Scientist: The target is Transcription and mRNA export factor ENY2, from Bilateria, with this sequence: MSREQNNTIRNSINAKLIETGERERLREALQLKLVECGWTKEVTAHCQEIVKKRGFENISIDELVAELVPKSRALVPNQVKKELLESIRLFLAKQNNL
The starting binder is a nanobody, its residues numbered straight along the chain: QVQLQESGGGLVQAGGSLRLSCAASGNILMILISGWYRQAPGKERELVAGILSDSLSNYADSVKGRFTISRDNAKNTVYLQMNSLKPEDTAVYYCAVLVLVADVPDLITVYWGQGTQVTVSS

Predicted structure:
């Protein structure tokens, strides 16, 4: 499949997610799962540790984001990732009878 | 997307007070850090006050005892109460928020306000 064909398919899928409201539904479900599994608390604790050790005045907000992003991604449980991917898969199957 | 609405700036005489507000709206799971920064002409942007999600705060030495940062988590709003204002406090003040979002690919994002002018006349 050509790169142009892949881009066209990806844009069609994203447009379908948006027009059906599924993107918003998936976003809300992900937010709830991340709160329930304690992800927000863990990221907050890591941020507090960095700020307390270095001080607000000694770390730029860009540097803080650069340190937090990899940790925040690593802290997402694999089960949450699997559930999100399965939800997307099921949506796509309904839209394309796959 | 997150949008920041800043208000409360203006012209005030030395010794006066202003209260800056910054309300965040949009796709926000949690505001982790809120801060106020300022930039005077010819100077670099500097942190004025910052606050973490559970009331841990810090202030630039030049504003300690005069400025108070606070937040209302239910409204996603951060405030800067500025008392005993001095001409050297004159600057553009910027709100910044570090937010937790669940909008793949980004889980954490920073947003900046457009800035509000504070002018303190002698």
């Amino acid at each position: 499949m050509s790169r142009e064909q892949n881009n066209t398919i990806r844009n069609s899928i994203n447009a379908k997610l948006i027009e059906t409201g599924e993107r918003e539904r998936l976003r809300e479900a992900l937010q709830l799962k991340l709160v329930e599994c304690g992800w927000t608390k863990e990221v907050t604790a890591h941020c507090q540790e960095i700020v307390k050790k270095r001080g607000f005045e000694n770390i730029s907000i860009d540097e803080l984001v650069a340190e937090l992003v990899p940790k925040s991604r690593a802290l997402v449980p694999n089960q949450v990732k699997k559930e999100l991917l399965e939800s997307i898969r099921l949506f796509l199957a309904k839209q394309n009878n796959l | 997307q997150v949008q920041l609405q800043e208000s409360g700036g203006g012209l005030v005489q030395a010794g006066g007070s202003l209260r800056l507000s910054c309300a965040a709206s949009g796709n926000i799971l949690m505001i982790l850090i809120s801060g106020w920064y300022r930039q005077a002409p010819g100077k670099e942007r500097e942190l004025v006050a910052g606050i973490l999600s559970d009331s841990l705060s810090n202030y630039a030495d030049s504003v300690k005892g005069r400025f108070t940062i606070s937040r209302d988590n239910a409204k996603n709003t951060v405030y800067l109460q500025m008392n005993s204002l001095k001409p050297e406090d004159t600057a553009v003040y910027y709100c910044a928020v570090l937010v937790l979002v669940a909008d793949v690919p980004d889980l954490i994002t920073v947003y900046w306000g457009q800035g509000t002018q504070v002018t303190v006349s002698s």
Everything here, structures and binding outcomes alike, is computed from modelled complexes of target and binder; none of it is measured. The first round takes Leu100 to Arg. What does that leucine do?

Colleague: It sits in CDR3 and lies against the target's Trp39, Thr40 and Val43. The mutation is predicted to weaken binding greatly, so the start remains the running best. The model cannot place Arg100 reliably against the target. A likely reason is that a charged side chain is a poor replacement for a greasy one beside Trp39 and Val43.

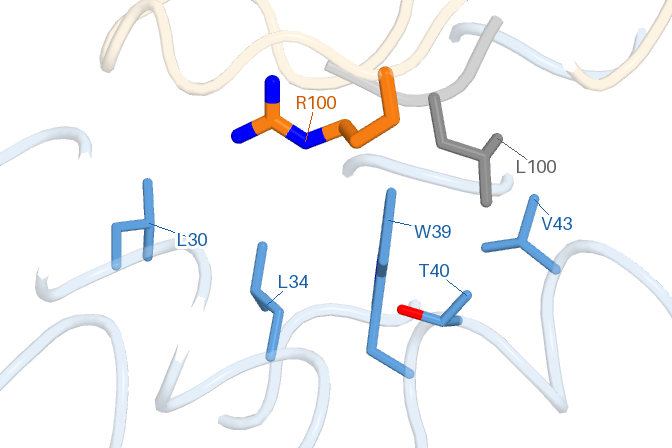
The old Leu100 is gray, the new Arg100 orange, and the target's Leu30, Leu34, Trp39, Thr40 and Val43 blue. Throughout, dashed lines are the polar contacts of just the one model drawn; the discussion ignores those that don't recur across predictions.

Scientist: The next round makes two mutations in CDR2 together, Gly50 to Val and Leu52 to Ala. What is there beforehand?

Colleague: Gly50 only grazes the target's Phe56, while Leu52 rests on Gln48 and Val51. Together the changes are predicted to weaken binding by a large margin, and the start stays in place. Neither new residue has a dependable position in the model. Losing leucine's bulk at 52 may matter, and so may adding bulk at 50, but this pair can't separate them.

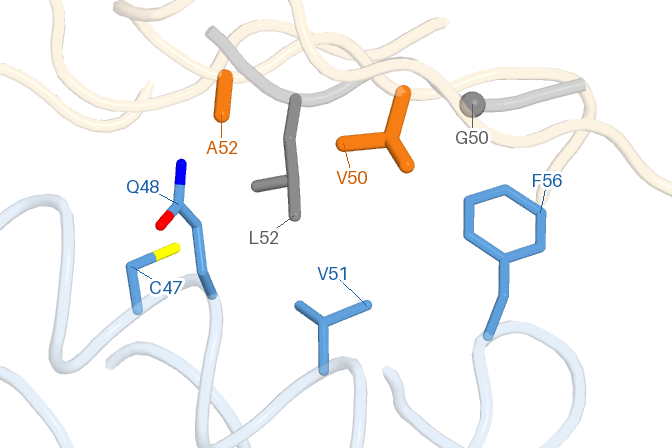
Gly50 to Val and Leu52 to Ala are shown with the target's Cys47, Gln48, Val51 and Phe56.

Scientist: Now Leu98 to Tyr, in CDR3. What does the leucine touch?

Colleague: A greasy patch of the target: Ile61, Leu64, Val65 and Leu68. Tyrosine there is predicted to weaken binding, so the start is still the running best. Tyr98 keeps Ile61 and Val65 and gains a hydrogen bond to Asp62, but loses Leu64 and Leu68. Perhaps the larger, more polar ring suits this patch less well, and the new bond does not make up for it.

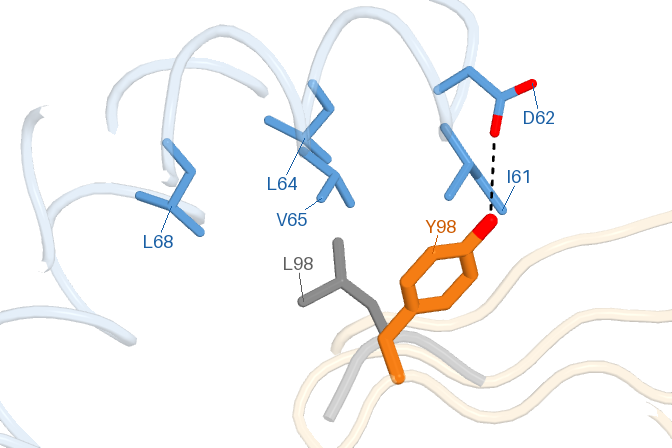
Leu98 to Tyr is shown with the target's Ile61, Asp62, Leu64, Val65 and Leu68.

Scientist: The following mutation is Leu107 to Ile, which only rearranges the same carbons. Where is residue 107?

Colleague: Also in CDR3, against the target's Trp39 and Arg73. Even this small change is predicted to weaken binding, and it is not kept. Ile107 still meets both residues; the one recorded loss is elsewhere, where the binder's Leu98 lets go of Leu68. The side chain's shape may matter here, but the contacts don't really explain the result.

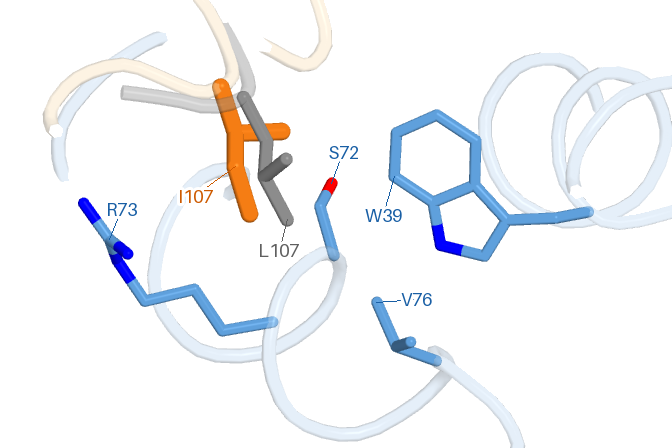
Leu107 to Ile is shown with the target's Trp39, Ser72, Arg73 and Val76.

Scientist: Then Val110 to Ala, near the end of CDR3. What would be given up?

Colleague: Val110 leans on the target's Ile61 and Val65, so on paper some greasy contact. Yet the mutation is predicted to strengthen binding, and the design carrying Ala110 becomes the running best. Ala110 itself has only slight contact with Asp62 and Val65, while the binder's Ala96 now reaches Ile61. The smaller side chain may relieve crowding, though that is a guess.

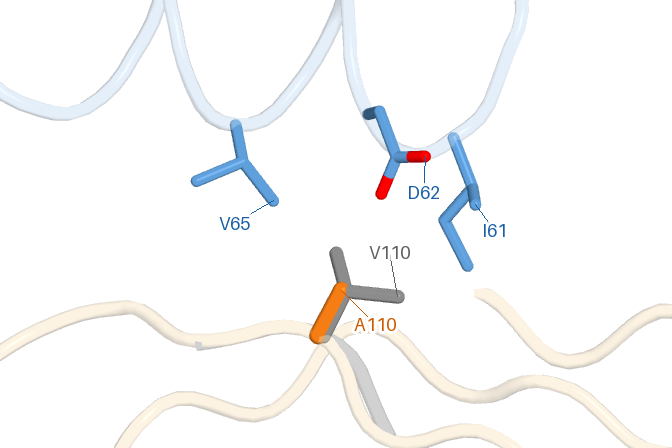
Val110 to Ala is shown with the target's Ile61, Asp62 and Val65.

Scientist: On that background, Leu29 to Asp puts a negative charge in CDR1. What surrounds the leucine?

Colleague: The target's Gln31, Val35 and Thr40. Swapping it is predicted to leave binding about where it was, so the mutation isn't carried forward. Asp29 keeps Gln31 and forms a salt bridge with the target's Arg27, but the binder's Asp103 loses its own salt bridge with Arg23. One plausible reading is that the charge gained and the contacts lost roughly cancel.

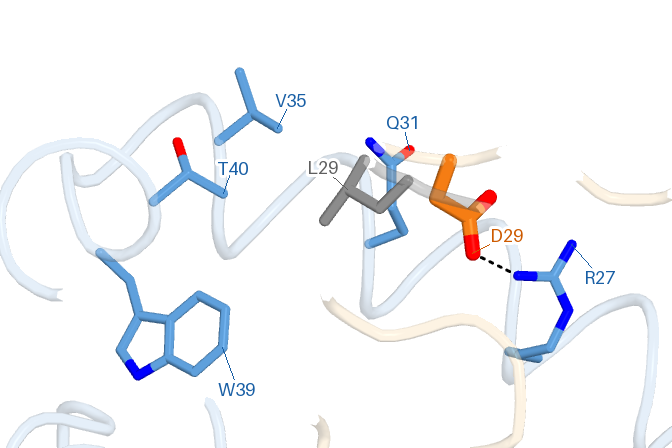
Leu29 to Asp is shown with the target's Arg27, Gln31, Val35, Trp39 and Thr40.

Scientist: Next comes Val104 to Leu in CDR3. Does the valine's side chain do anything?

Colleague: Its recorded contact is made by the backbone, a hydrogen bond to the target's Arg23. The mutation is predicted to strengthen binding, and the running best now carries Leu104 as well as Ala110. The backbone bond survives, and the longer side chain now reaches the target's Leu30. That extra greasy contact is the likely benefit.

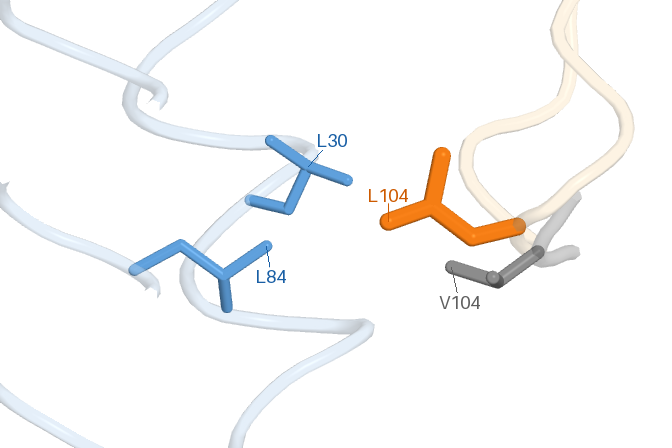
Val104 to Leu is shown with the target's Leu30 and Leu84.

Scientist: Position 107 comes up again, this time as Leu107 to Arg. Is the leucine still where it was?

Colleague: Yes, against the target's Trp39 and Arg73. Arginine is predicted to weaken binding severely, so the running best is unchanged. Arg107 finds no lasting contact with the target, and the binder's Leu98 loses Ile61 and Val65. Putting a positive charge near the target's own Arg73 probably hurts, as does losing a greasy side chain beside Trp39.

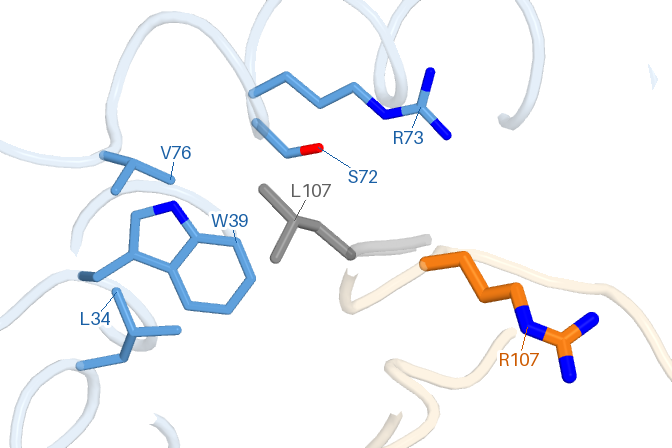
Leu107 to Arg is shown with the target's Leu34, Trp39, Ser72, Arg73 and Val76.

Scientist: This round pairs Ile33 to Leu, in CDR1, with Leu56 to Thr, in CDR2. What do the two originals hold?

Colleague: Ile33 touches the target's Cys47, Phe56 and Leu64; Leu56 touches Val51. The pair is predicted to make little difference and is set aside. Leu33 contacts Phe56 and Ile61, and Thr56 moves to Lys52. Leu98 loses three of its greasy partners, while other binder residues pick up contacts, so gains and losses may offset. Neither mutation can be judged alone from this.

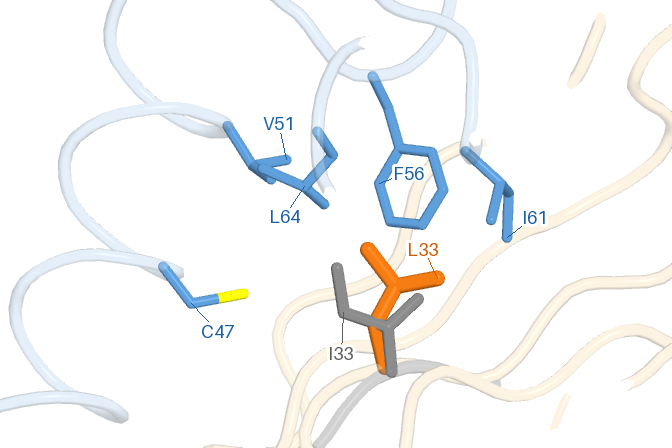
Ile33 to Leu is shown, along with Leu56 to Thr, near the target's Cys47, Val51, Phe56, Ile61 and Leu64.

Scientist: Asn58 to Gly strips a CDR2 side chain away entirely. What was it doing?

Colleague: In the running best it lies against the target's Phe56. Removing it is predicted to have almost no effect on binding, and Asn58 stays. Gly58 scarcely meets Phe56, so the asparagine's contact is apparently worth little. Elsewhere, the backbone of the binder's Val101 gains a hydrogen bond to Gln31, while Ala102 loses Leu30.

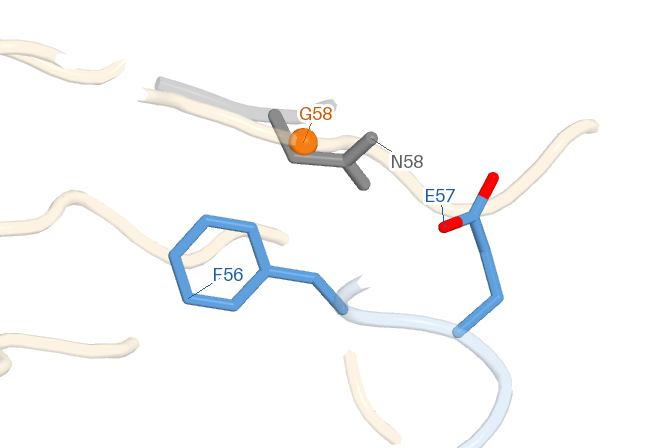
Asn58 to Gly is shown with the target's Phe56 and Glu57.

Scientist: Then Ile108 to Thr, back in CDR3. Which target residues are involved?

Colleague: Val65, Leu68 and Ser72, a mostly greasy strip with a polar edge. Binding is predicted to be much the same, so isoleucine is retained. Thr108 keeps Leu68, drops Val65, and makes a hydrogen bond to Ser72. That polar gain probably balances the lost greasy contact.

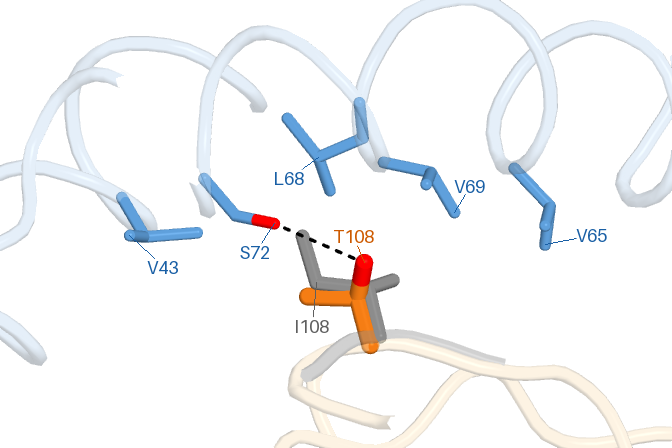
Ile108 to Thr is shown with the target's Val43, Val65, Leu68, Val69 and Ser72.

Scientist: Ala96 to Pro is next, at the start of CDR3. What does the alanine contribute?

Colleague: It touches the target's Ile61, the contact that appeared along with Ala110. Proline is predicted to weaken binding, and the running best stands. Pro96 still touches Ile61, so the loss seems to come through its neighbours: Leu98 gives up Ile61 and Leu68, and Ala102 gives up Leu30. Why they shift isn't clear from the contacts.

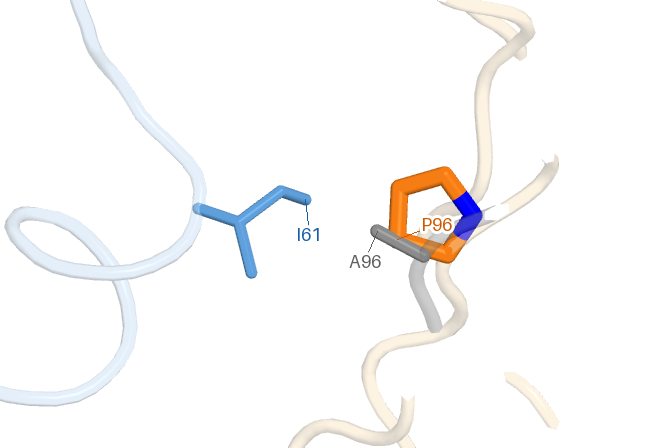
Ala96 to Pro is shown with the target's Ile61.

Scientist: Two CDR3 mutations come together now, Leu98 to Asp and Ile108 to Leu. Remind me what those positions face.

Colleague: Leu98 covers the target's Ile61, Leu64, Val65 and Leu68, and Ile108 covers Val65, Leu68 and Ser72. The double change is predicted to weaken binding drastically and is dropped. Neither new side chain settles into a trustworthy position. A negative charge facing such a greasy patch is the likelier culprit, but the round doesn't isolate it.

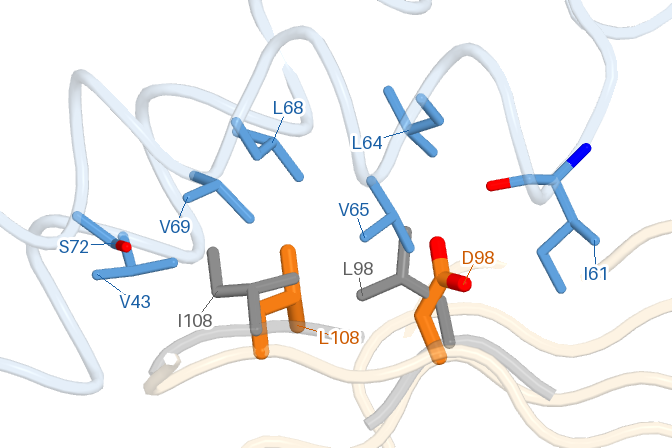
Leu98 to Asp and Ile108 to Leu are shown with the target's Val43, Ile61, Leu64, Val65, Leu68, Val69 and Ser72.

Scientist: Asn27 to Gln lengthens a polar side chain in CDR1. What is its partner?

Colleague: The target's Arg27, which Asn27 both touches and hydrogen-bonds. The mutation is predicted to bring no real change, so asparagine stays. Gln27 still lies against Arg27 but loses the hydrogen bond, which suggests that this bond counts for little in the prediction.

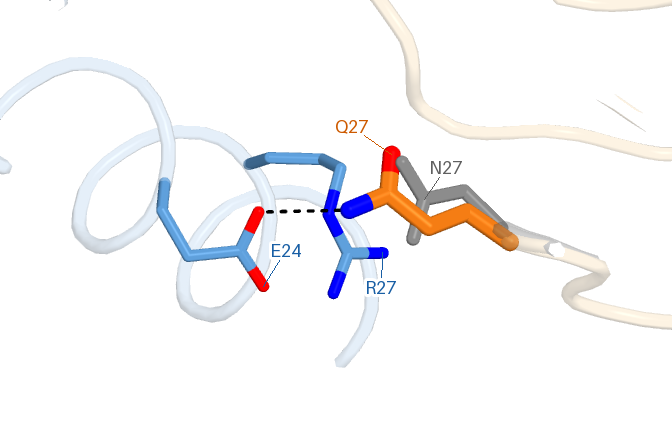
Asn27 to Gln is shown with the target's Glu24 and Arg27.

Scientist: Leu98 returns, now as Leu98 to Val. Same four partners?

Colleague: The same: the target's Ile61, Leu64, Val65 and Leu68. Valine is predicted to bind about equally well, and leucine keeps its place. Val98 holds on to Ile61 and Val65 only. A smaller side chain seems acceptable here, perhaps because it is still greasy.

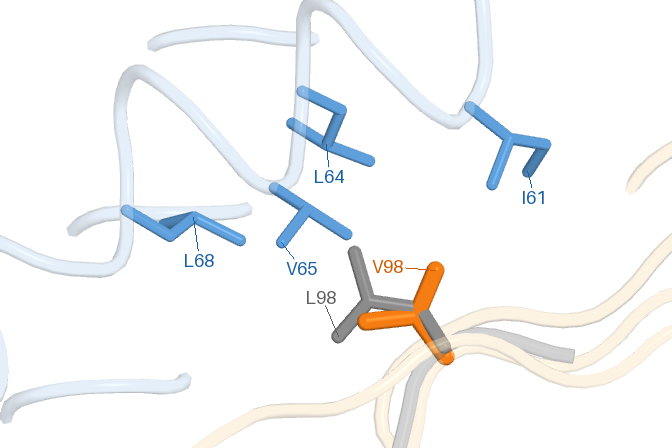
Leu98 to Val is shown with the target's Ile61, Leu64, Val65 and Leu68.

Scientist: Next, Leu56 to Ser, this time with nothing else altered. What is at stake?

Colleague: One contact, with the target's Val51. The prediction shows no meaningful shift in binding, and the running best is untouched. Ser56 has only a faint brush with Lys52. This spot appears undemanding, since a small polar residue does about as well as leucine.

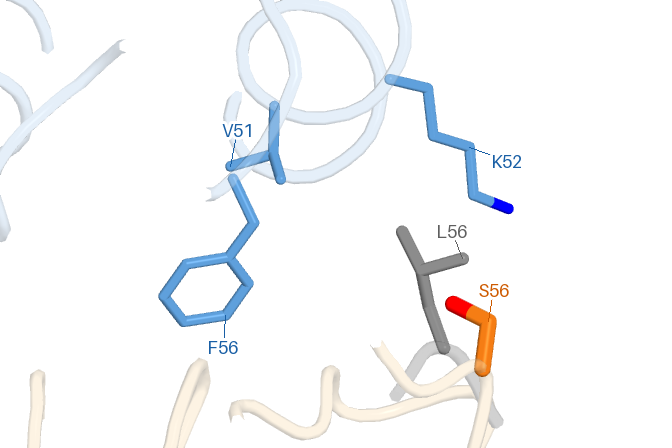
Leu56 to Ser is shown with the target's Val51, Lys52 and Phe56.

Scientist: Another pair: Leu29 to Ile in CDR1 and Ile108 to Val in CDR3. What do they start from?

Colleague: Leu29 touches the target's Gln31, Val35 and Thr40; Ile108 touches Val65, Leu68 and Ser72. Together they are predicted to strengthen binding, so both join the running best. Oddly, each new side chain has fewer partners: Ile29 keeps Gln31, and Val108 keeps Val65 and Leu68. The binder's Leu107 does pick up Ser72, but the contacts don't account for the gain, and the credit can't be divided.

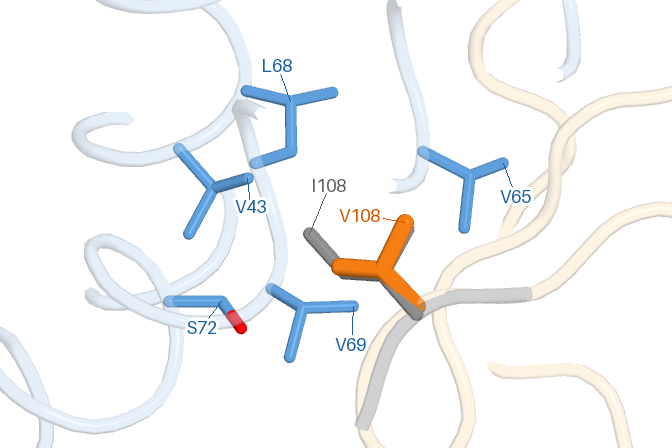
Ile108 to Val is shown with the target's Val43, Val65, Leu68, Val69 and Ser72.

Scientist: And Ile51 to Val, in CDR2?

Colleague: Ile51 has just a marginal contact with the target's Phe56. The mutation is predicted to leave binding essentially level, and isoleucine remains. Val51 has the same marginal contact, which fits so small a trim at the edge of the interface.

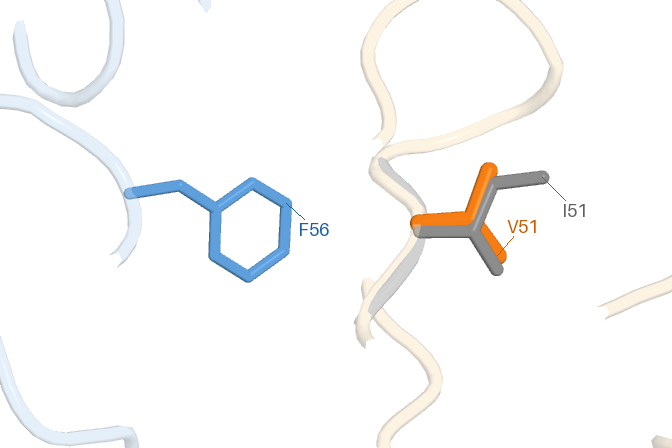
Ile51 to Val is shown with the target's Phe56.

Scientist: So which design ends up on top?

Colleague: The one from the Leu29 to Ile and Ile108 to Val round, which also carries Ala110 and Leu104. It is predicted to bind far more strongly than the start. Its sequence is: QVQLQESGGGLVQAGGSLRLSCAASGNIIMILISGWYRQAPGKERELVAGILSDSLSNYADSVKGRFTISRDNAKNTVYLQMNSLKPEDTAVYYCAVLVLVADLPDLVTAYWGQGTQVTVSS

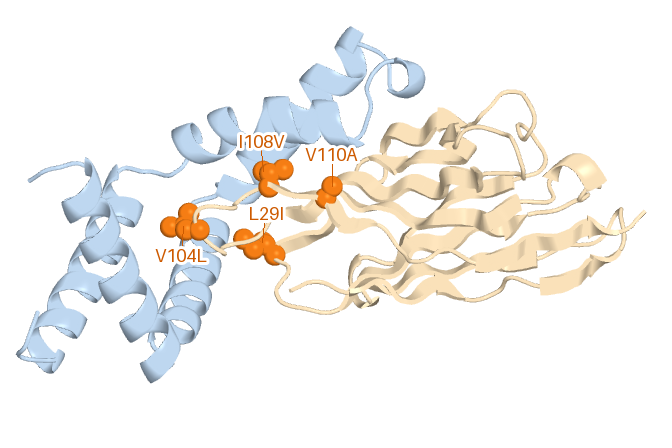
The whole final complex is shown with the target pale blue, the binder pale orange, and the side chains that differ from the start as orange spheres.

Scientist: What, then, does this target want from a binder?

Colleague: The predictions favor a greasy CDR3 set against the target's helices. Position 100 should stay greasy beside Trp39 and Val43; arginine fails badly there. Position 107 is the fussiest, with leucine favored over isoleucine and far over arginine. At 98, leucine or valine serves facing Ile61 and Val65, tyrosine is worse, and aspartate looks harmful, though it was only tried alongside another mutation. Leucine at 104 helps by reaching Leu30, and small alanine at 110 beats valine.

Scientist: And the less certain positions?

Colleague: At 108, valine comes with a gain shared with Ile29, and threonine is tolerated. Position 29 accepts even aspartate, near Arg27. In CDR2, keeping Gly50 and Leu52 is the cautious choice, since changing both is costly and the blame is unresolved. Positions 27, 51, 56 and 58 look forgiving, so they offer little leverage. Asp103's salt bridge with Arg23 is present in the final model, but no round changes that residue. Above all, avoid putting charge into the greasy CDR3 contacts, avoid proline at 96, and don't assume that more contacts mean stronger predicted binding: Ala110 argues otherwise.